# Side-chain choices in a minibinder for an NlpC/P60 protein

The target is an NlpC/P60 domain-containing protein from Bacillales: MKKWIASAAVASAMMLTPLQAFANIGDQTLRPGMTNNDVKQLQQLLKTKGYFTYSGSLTTYYGTYSTSAVKKFQKAKGLTADGIAGRGTFNALGVYNVNNTSMINYAKTLMGKPYKWGGTTPAGFDCSGFIYYVFQKSQGITLPRTTSLLYSNTGLKVSSPSKGDLVFFDTSSGRTGVSHVGIYIGNGQFIQASTSKGVTITDMDNSYWKPRYLGAKTL

The starting binder has 69 residues: MAKVNFSDPFDLYFLKEIYKIYEANGGRMTKAQYRRIRKIIRERPGDDAQRRQMLRVLDYVYSNGLFPS

In silico complex, binder last:
């Protein structure tokens, strides 16, 4: 029994370490000649934005097509067009290096603050204004101000949220299109600025929110 | 024009905000007040989805005379 438990604990630690290393695109600078999954994710980001025009399948290899796409993107954004995807290039692609634990802890200190459309301060937040404030104050990151820009221009779509991911909803009285955002905090819960309760923790399975869910994005 | 849904927390929030403006203006929403309020909502910084929803609620209330003139 003790040997089996020790073996399971070691396996769990080894599994978590590799997953953490691969879960955070933007944590490492990507350069020509590299081969890894982050390179494939970079190609997907560039393709989505219209800068990666190779007609074949996306790859894990940072080759001449990736270098050309990165340079074109960098030039369009007023960055040094060196073909190397560092922090500045990832920030321009809407990928940020976030300490999710400290970000979520800071968000929780704002529980109970009121809702106010257009608000970006503890005197009153709207949904995206709460996100904007939390990331700016806790991480020094200036995100796009609106829910639609967060949904279209930040992070990577994921099939299931992890802690710190943004979760998106359509609350627009049955109209199609994203209108609300919160921060997934684990255990099927998200923290949000709601019209009825201000900054509050809400279950993803809540009868109002569940049918309005559109998906999640990791930053 | 979509109706106001009192069970929807966003429609209800915007209805209450518009009602506060109505009361502050002597319990009236004249054409001039409606245009002024609409312009303020269009120009105020904020989430575009909620702006569109607030404008839809305002237009519904005005067009249907839901607040006494």
């Amino acid at each position: 029994m003790k040997k089996w438990i020790a073996s399971a604990a070691v396996a769990s630690a080894m599994m978590l370490t590799p997953l953490q290393a691969f879960a955070n695109i933007g944590d490492q600078t990507l350069r020509p000649g590299m081969t890894n999954n982050d390179v494939k994710q970079l190609q997907q980001l560039l393709k989505t934005k219209g800068y990666f025009t190779y007609s074949g399948s996306l790859t894990t290899y940072y080759g001449t097509y990736s270098t050309s796409a990165v340079k074109k993107f960098q030039k369009a954004k007023g960055l040094t067009a060196d073909g190397i995807a560092g922090r500045g290039t990832f920030n321009a692609l809407g990928v940020y290096n976030v300490n999710n634990t400290s970000m979520i802890n800071y968000a929780k200190t704002l529980m109970g603050k009121p809702y106010k459309w257009g608000g970006t301060t503890p005197a009153g937040f709207d949904c995206s204004g709460f996100i904007y404030y939390v990331f700016q104050k806790s991480q020094g990151i200036t995100l796009p101000r609106t829910t639609s820009l967060l949904y279209s221009n930040t992070g990577l779509k994921v099939s299931s949220p992890s802690k710190g991911d943004l979760v998106f909803f359509d609350t627009s009285s049955g109209r199609t299109g994203v209108s609300h955002v919160g921060i997934y905090i684990g255990n099927g819960q998200f923290i949000q600025a709601s019209t009825s309760k201000g900054v509050t923790i809400t279950d993803m399975d809540n009868s109002y929110w569940k049918p309005r869910y559109l998906g999640a994005k990791t930053l | 024009m979509a109706k106001v849904n009192f069970s929807d927390p966003f429609d209800l929030y915007f209805l209450k905000e518009i009602y506060k403006i109505y009361e502050a203006n002597g319990g009236r929403m004249t054409k001039a007040q409606y245009r002024r309020i609409r312009k303020i909502i269009r120009e105020r910084p904020g989430d575009d989805a909620q702006r569109r929803q607030m404008l839809r609620v305002l237009d519904y209330v005005y067009s249907n005379g839901l607040f006494p003139s």

The target site is built mostly from loops. It offers aromatic surfaces at Y115, W117 and Y208, charged groups such as K116 and D126, and many hydroxyls, including those of T146, T147, S148, T171 and T195. All structures and binding effects here are computed, not measured, and may be mistaken.

Each step mutates the baseline, meaning the best design so far, and is judged against it. Mutations are always in the binder and are carried forward only when they improve the prediction.

## Binder helix 1 and the loops

Step 1 introduces Y13D, which is predicted to leave a poorer binder than the baseline. An aromatic ring in helix 1 becomes a short carboxylate. Neither the starting design nor the variant can be placed reliably on the target, so contacts cannot explain the loss.

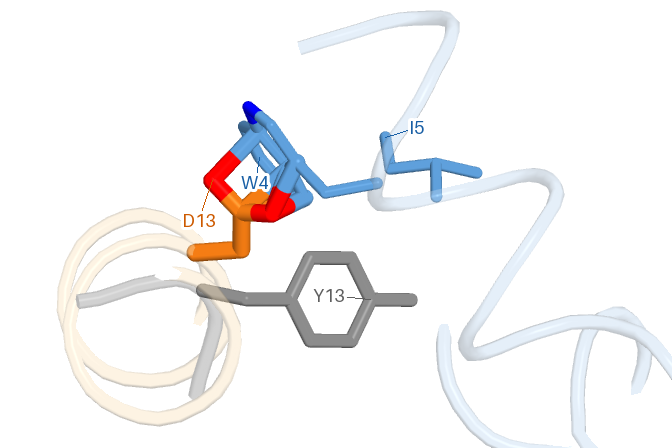
Y13D near target W4 and I5, with the old binder laid onto the new pose, the old side chain gray, the new one orange and target residues blue. Only one of the repeated predictions is pictured each time, with dashes for its possible hydrogen bonds; only those that persist from model to model count as bonds in the text.

In step 2 the variant is P9A/Q50E, and computed affinity decreases. Helix 1 gives up a rigid proline, while a neutral amide in helix 3 becomes an acid. The binding mode remains uncertain, and the two effects cannot be separated.

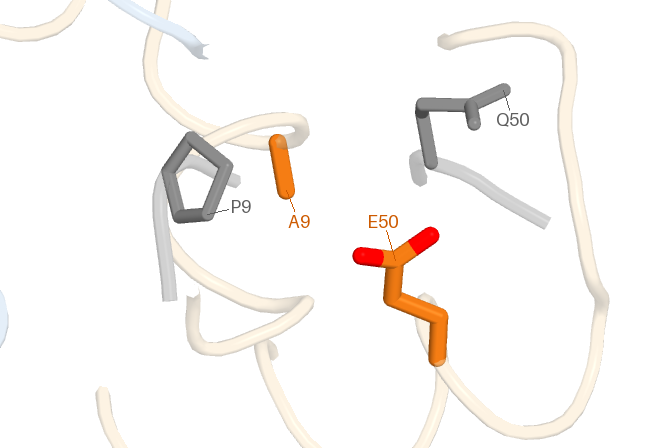
P9A/Q50E, with the old binder laid onto the new pose and no target residue close enough to draw.

The D47W variant of step 3 shows poorer predicted binding. A large indole replaces a small acidic side chain in a loop, but the added nonpolar surface yields no well-defined complex.

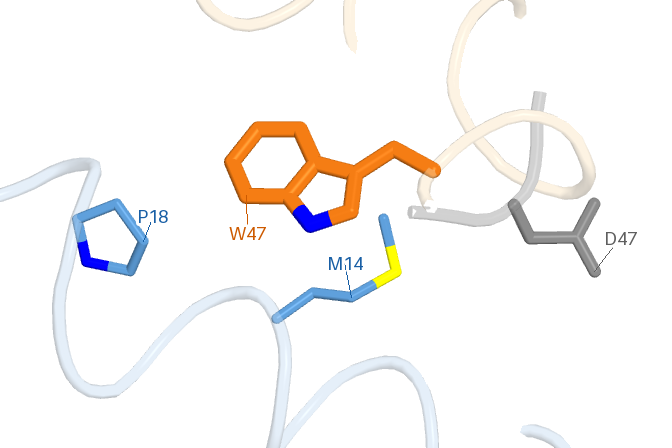
D47W near target M14 and P18, with the old binder laid onto the new pose.

In step 4, D8E is modelled as harmful to binding. This loop residue keeps its charge and grows by one methylene. With no dependable placement, the cause is unclear.

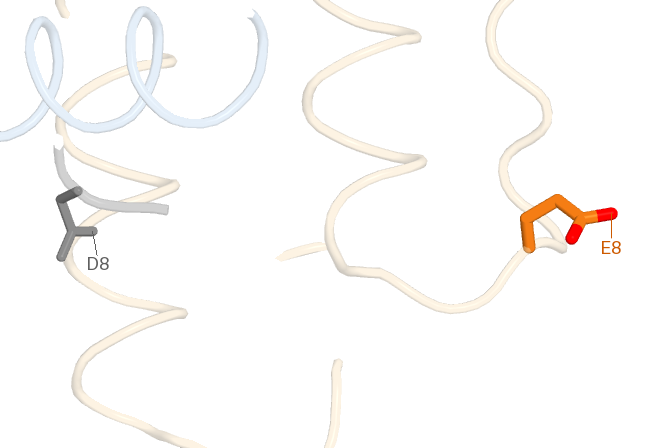
D8E, with the old binder laid onto the new pose and no target residue within drawing range.

What F10L/Y13E produces in step 5 is weaker predicted binding. Helix 1 loses two aromatic rings and gains a negative charge. The binder's position is still unresolved, and either mutation could be responsible.

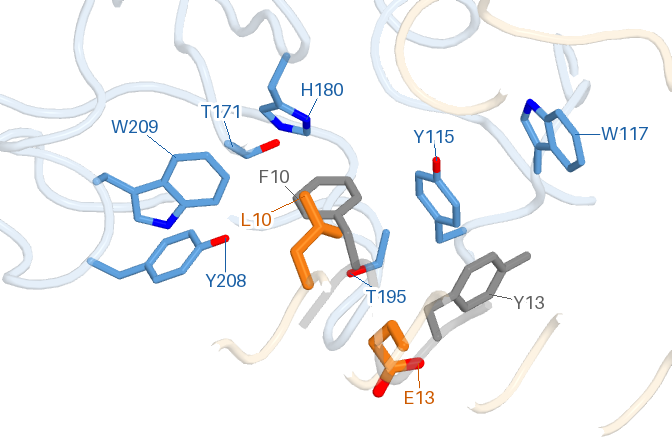
F10L/Y13E with target Y115, W117, T171, H180, T195, Y208 and W209.

Step 6 tests D47L, which is expected to make a poorer binder, again without a settled orientation. Both hydrophobic replacements at this loop position fall short, suggesting that aspartate's polarity or small size matters.

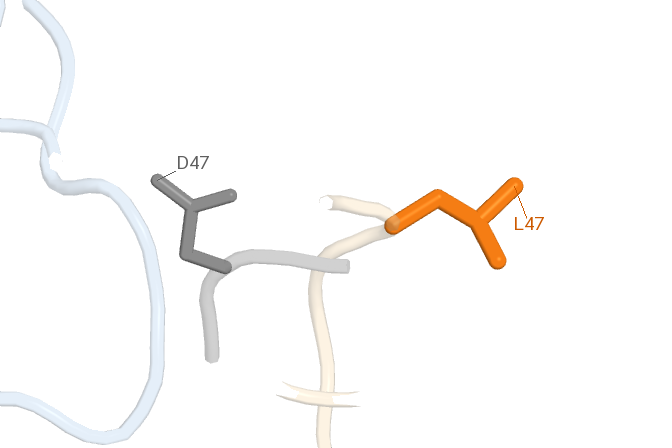
D47L, with the old binder laid onto the new pose and no target residue near enough to show.

In step 7 the variant is N5D/F10D, and computed affinity increases. The binder now takes a definite position on the target. Its D10, in helix 1, hydrogen-bonds to target T171 and T195, while its loop residue D5 only grazes target S173. A carboxylate can accept hydrogen bonds from threonine hydroxyls far better than a phenyl ring can. That makes F10D a plausible contributor, although neither mutation is tested alone. Both enter the baseline.

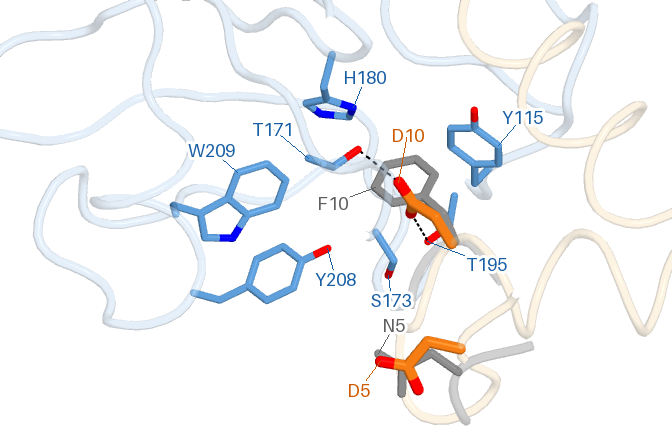
N5D/F10D with target Y115, T171, S173, H180, T195, Y208 and W209.

The Y13R variant of step 8 shows far poorer predicted binding. In the baseline, binder Y13 rests against target Y115 and T195 and hydrogen-bonds to the backbone of target W117. With arginine, the complex is no longer well defined. Acidic replacements also fare badly in steps 1 and 5, so the likely problem is the loss of tyrosine's ring and hydroxyl, whichever charge replaces them.

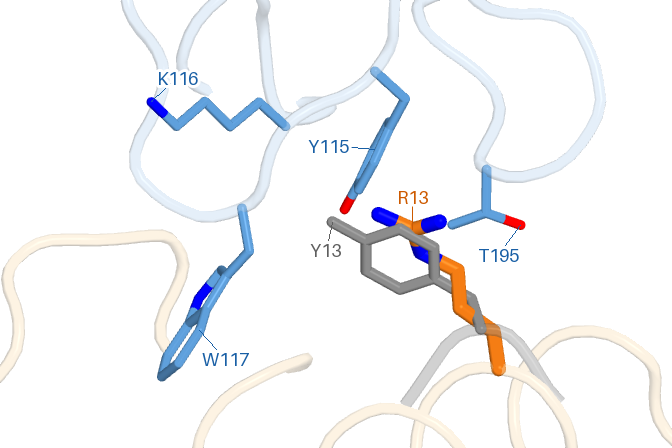
Y13R with target Y115, K116, W117 and T195.

## Binder helix 3 and the surroundings of target W117

In step 9, M54F is predicted to be strongly beneficial for binding. Both methionine and phenylalanine reach from helix 3 to target W117, but a flat, less flexible ring may fit the indole better.

Contacts also shift elsewhere. Binder E17 gains a salt bridge with target K116, the backbone of binder K3 hydrogen-bonds to target S173, and binder D47 settles against target D126. Binder Q53 loses touch with target S172. The benefit may therefore include a reseating of the whole binder. M54F joins the baseline.

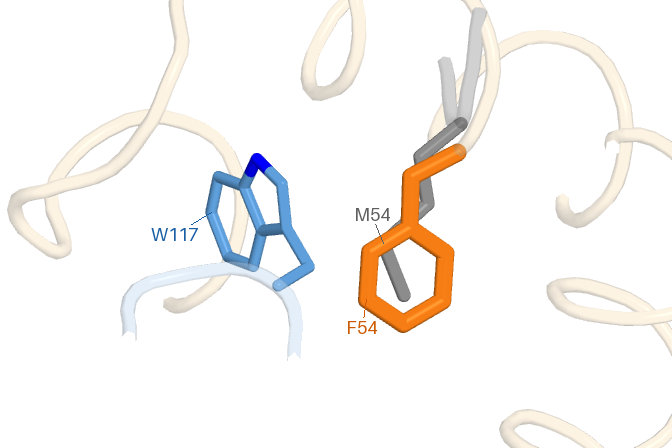
M54F beside target W117.

What R51Y produces in step 10 is much weaker modelled binding. Binder R51, also in helix 3, lies against target W117, whereas the tyrosine variant has no reliable placement. Arginine can offer an indole a cation–π interaction, which tyrosine cannot. An aromatic ring thus need not suit every position around a tryptophan.

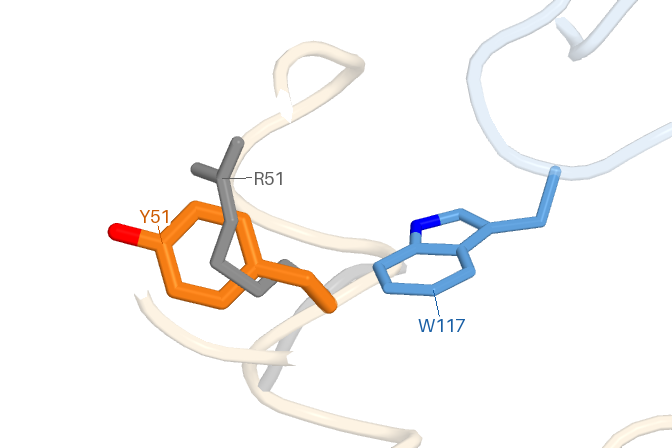
R51Y beside target W117.

Step 11 makes D48E, which is predicted to leave a poorer binder. At the start of helix 3, binder D48 hydrogen-bonds to target T146 and S148, including the S148 backbone. Glutamate still touches T146 but loses these bonds, probably because its extra methylene carries the carboxylate out of position. Binder R56 gains a hydrogen bond to target S173, while binder K3 loses its own, and binder D47 no longer sits snugly against target D126.

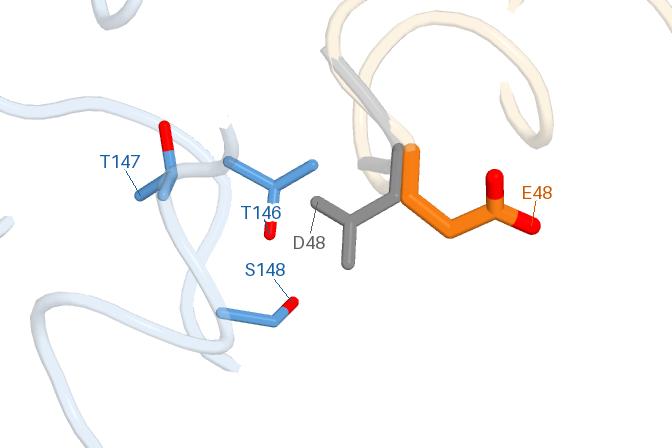
D48E with target T146, T147 and S148.

In step 12 the variant is A2S/R44F, and computed affinity falls sharply. Binder A2 has no consistent target contact, while the loop residue R44 leans on target W117. The variant cannot be positioned with confidence. Loss of the arginine is the likelier cause, though the pair does not isolate it.

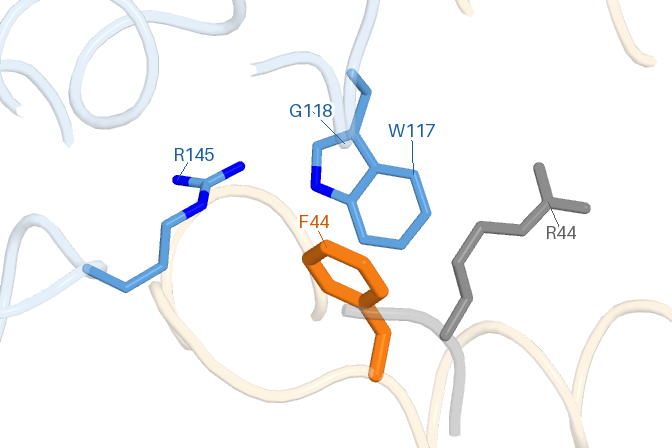
R44F with target W117, G118 and R145, the variant laid onto the earlier design's pose.

The F14W/A49K variant of step 13 shows far poorer predicted binding. In the baseline, binder F14 meets target W117 from helix 1, and binder A49 meets target S179 from helix 3. Both side chains grow, one gains a charge, and the defined binding mode disappears. Crowding at either position could account for this.

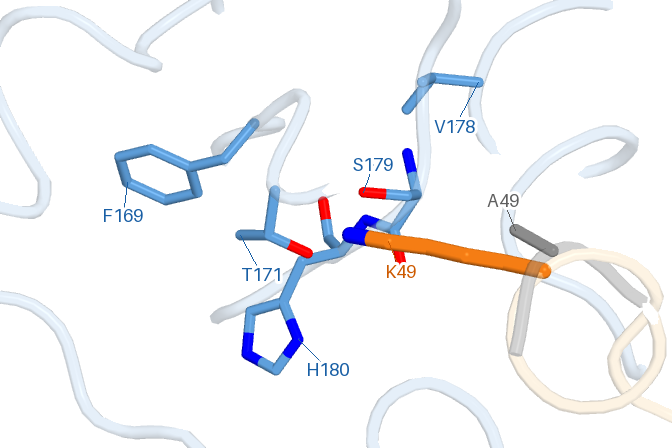
A49K with target F169, T171, V178, S179 and H180, the variant laid onto the earlier design's pose.

## The first turns of binder helix 3 and the preceding loop

In step 14, A49V is modelled as harmful to binding. Valine retains alanine's contact with target S179, but other interactions give way. The backbone of binder P9 loses its hydrogen bond to target T195, binder D48 loses its bond to the target S148 backbone, and binder D47 loses its packing against target D126. The branched side chain may prop the surfaces apart, consistent with too little room for lysine in step 13.

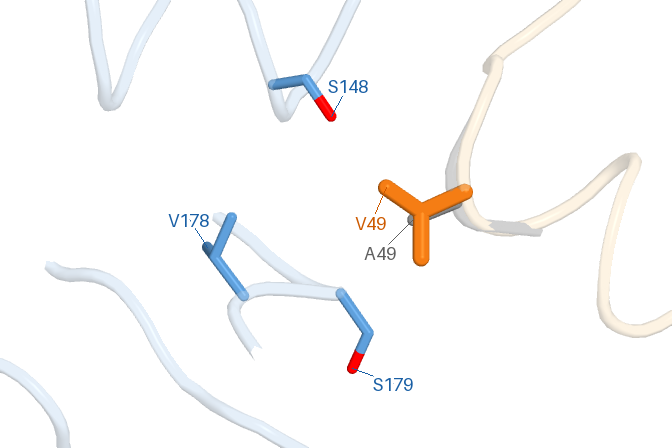
A49V with target S148, V178 and S179.

What Y34K/R44M produces in step 15 is much weaker predicted binding, with no clear arrangement of the complex. Binder Y34, in helix 2, makes no lasting target contact, whereas R44 touches target W117. Both variants lacking R44 do badly, which suggests that a hydrophobic group cannot replace its guanidinium. Y34K could also disturb the binder's own fold.

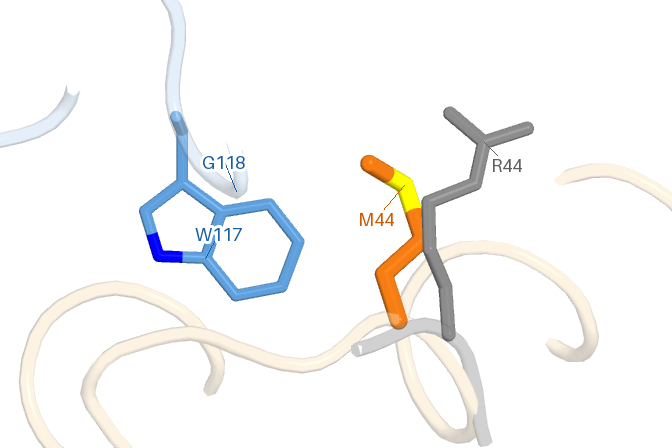
R44M with target W117 and G118.

Step 16 introduces F14L/D47K, which is expected to make a far poorer binder. The backbone of binder D47 hydrogen-bonds to target W117 and D126, and its side chain bonds to target S128 and T147, including the T147 backbone. The variant has no trustworthy placement.

Because target D126 is a nearby like charge, lysine might seem a natural match. It cannot accept aspartate's side-chain hydrogen bonds, however, and neither can the tryptophan or leucine tried earlier. F14L also removes a ring from beside target W117, so the loss may be shared.

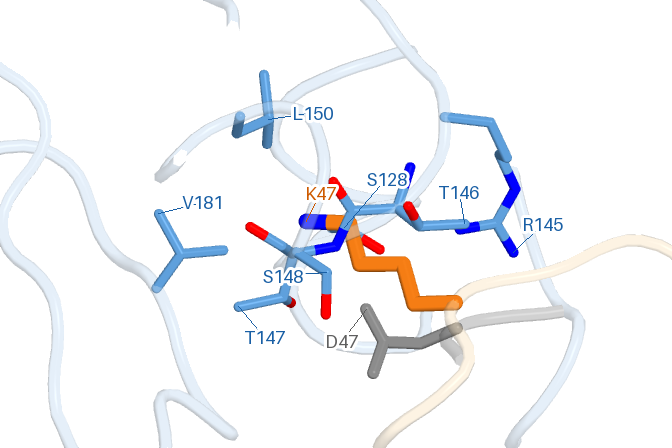
D47K with target S128, R145, T146, T147, S148, L150 and V181, the variant laid onto the earlier design's pose.

In step 17 the variant is Q53I, and computed affinity rises. The baseline's glutamine has no stable target partner, but isoleucine nestles against target S172. Its compact nonpolar side chain may fill this space better than a flexible amide. Binder D8 and D48 gain packing with target Y208 and S148, respectively, and binder R52 gains a hydrogen bond to the target V178 backbone. Binder Q50 loses its contact with target W117. Q53I is carried forward.

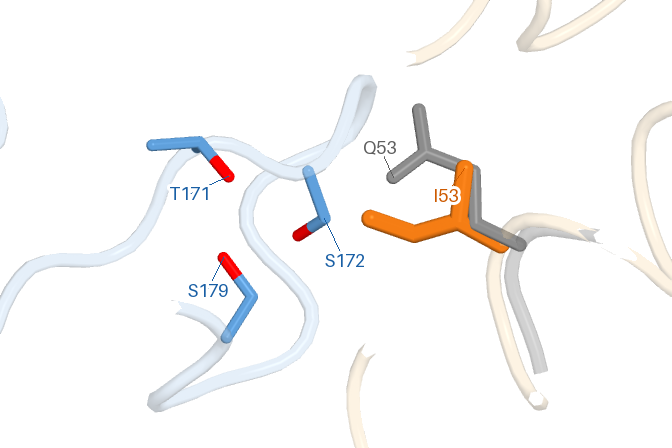
Q53I with target T171, S172 and S179.

## The whole interface

The best design carries N5D/F10D/Q53I/M54F, has a confidently modelled interface, and is predicted to bind far better than the start: MAKVDFSDPDDLYFLKEIYKIYEANGGRMTKAQYRRIRKIIRERPGDDAQRRIFLRVLDYVYSNGLFPS

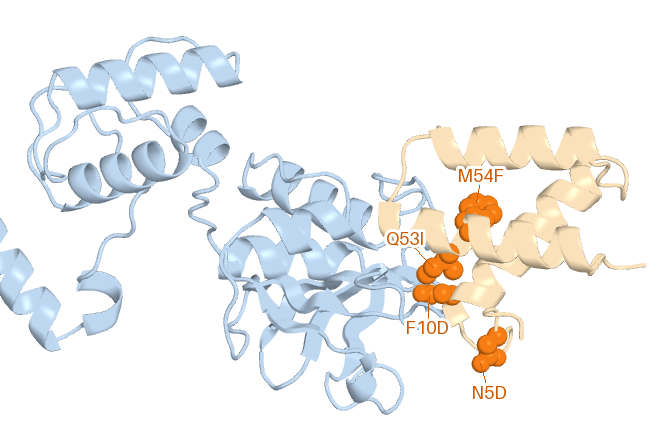
The final complex, with the target pale blue, the binder pale orange and side chains that differ from the start as orange spheres.

The predictions favor a binder that surrounds target W117 with both aromatic rings and arginines: F14, F54, R44 and R51, with Y13 bonding to its backbone. Single mutations support the choices at binder positions 13, 51 and 54, while the evidence for 14 and 44 comes only from pairs.

Opposite the target's serines and threonines, they favor short hydrogen-bond acceptors: aspartate at binder positions 47 and 48, and probably at 10. In helix 3, they prefer a small alanine at 49, facing target S179, and a nonpolar isoleucine at 53, facing target S172.

The changes to avoid in the binder, according to these predictions, are a charge at 13, tyrosine at 51, extra length at 48 and extra bulk at 49. They also argue against replacing R44, or trading the aspartate at 47 for a hydrophobic or positive side chain.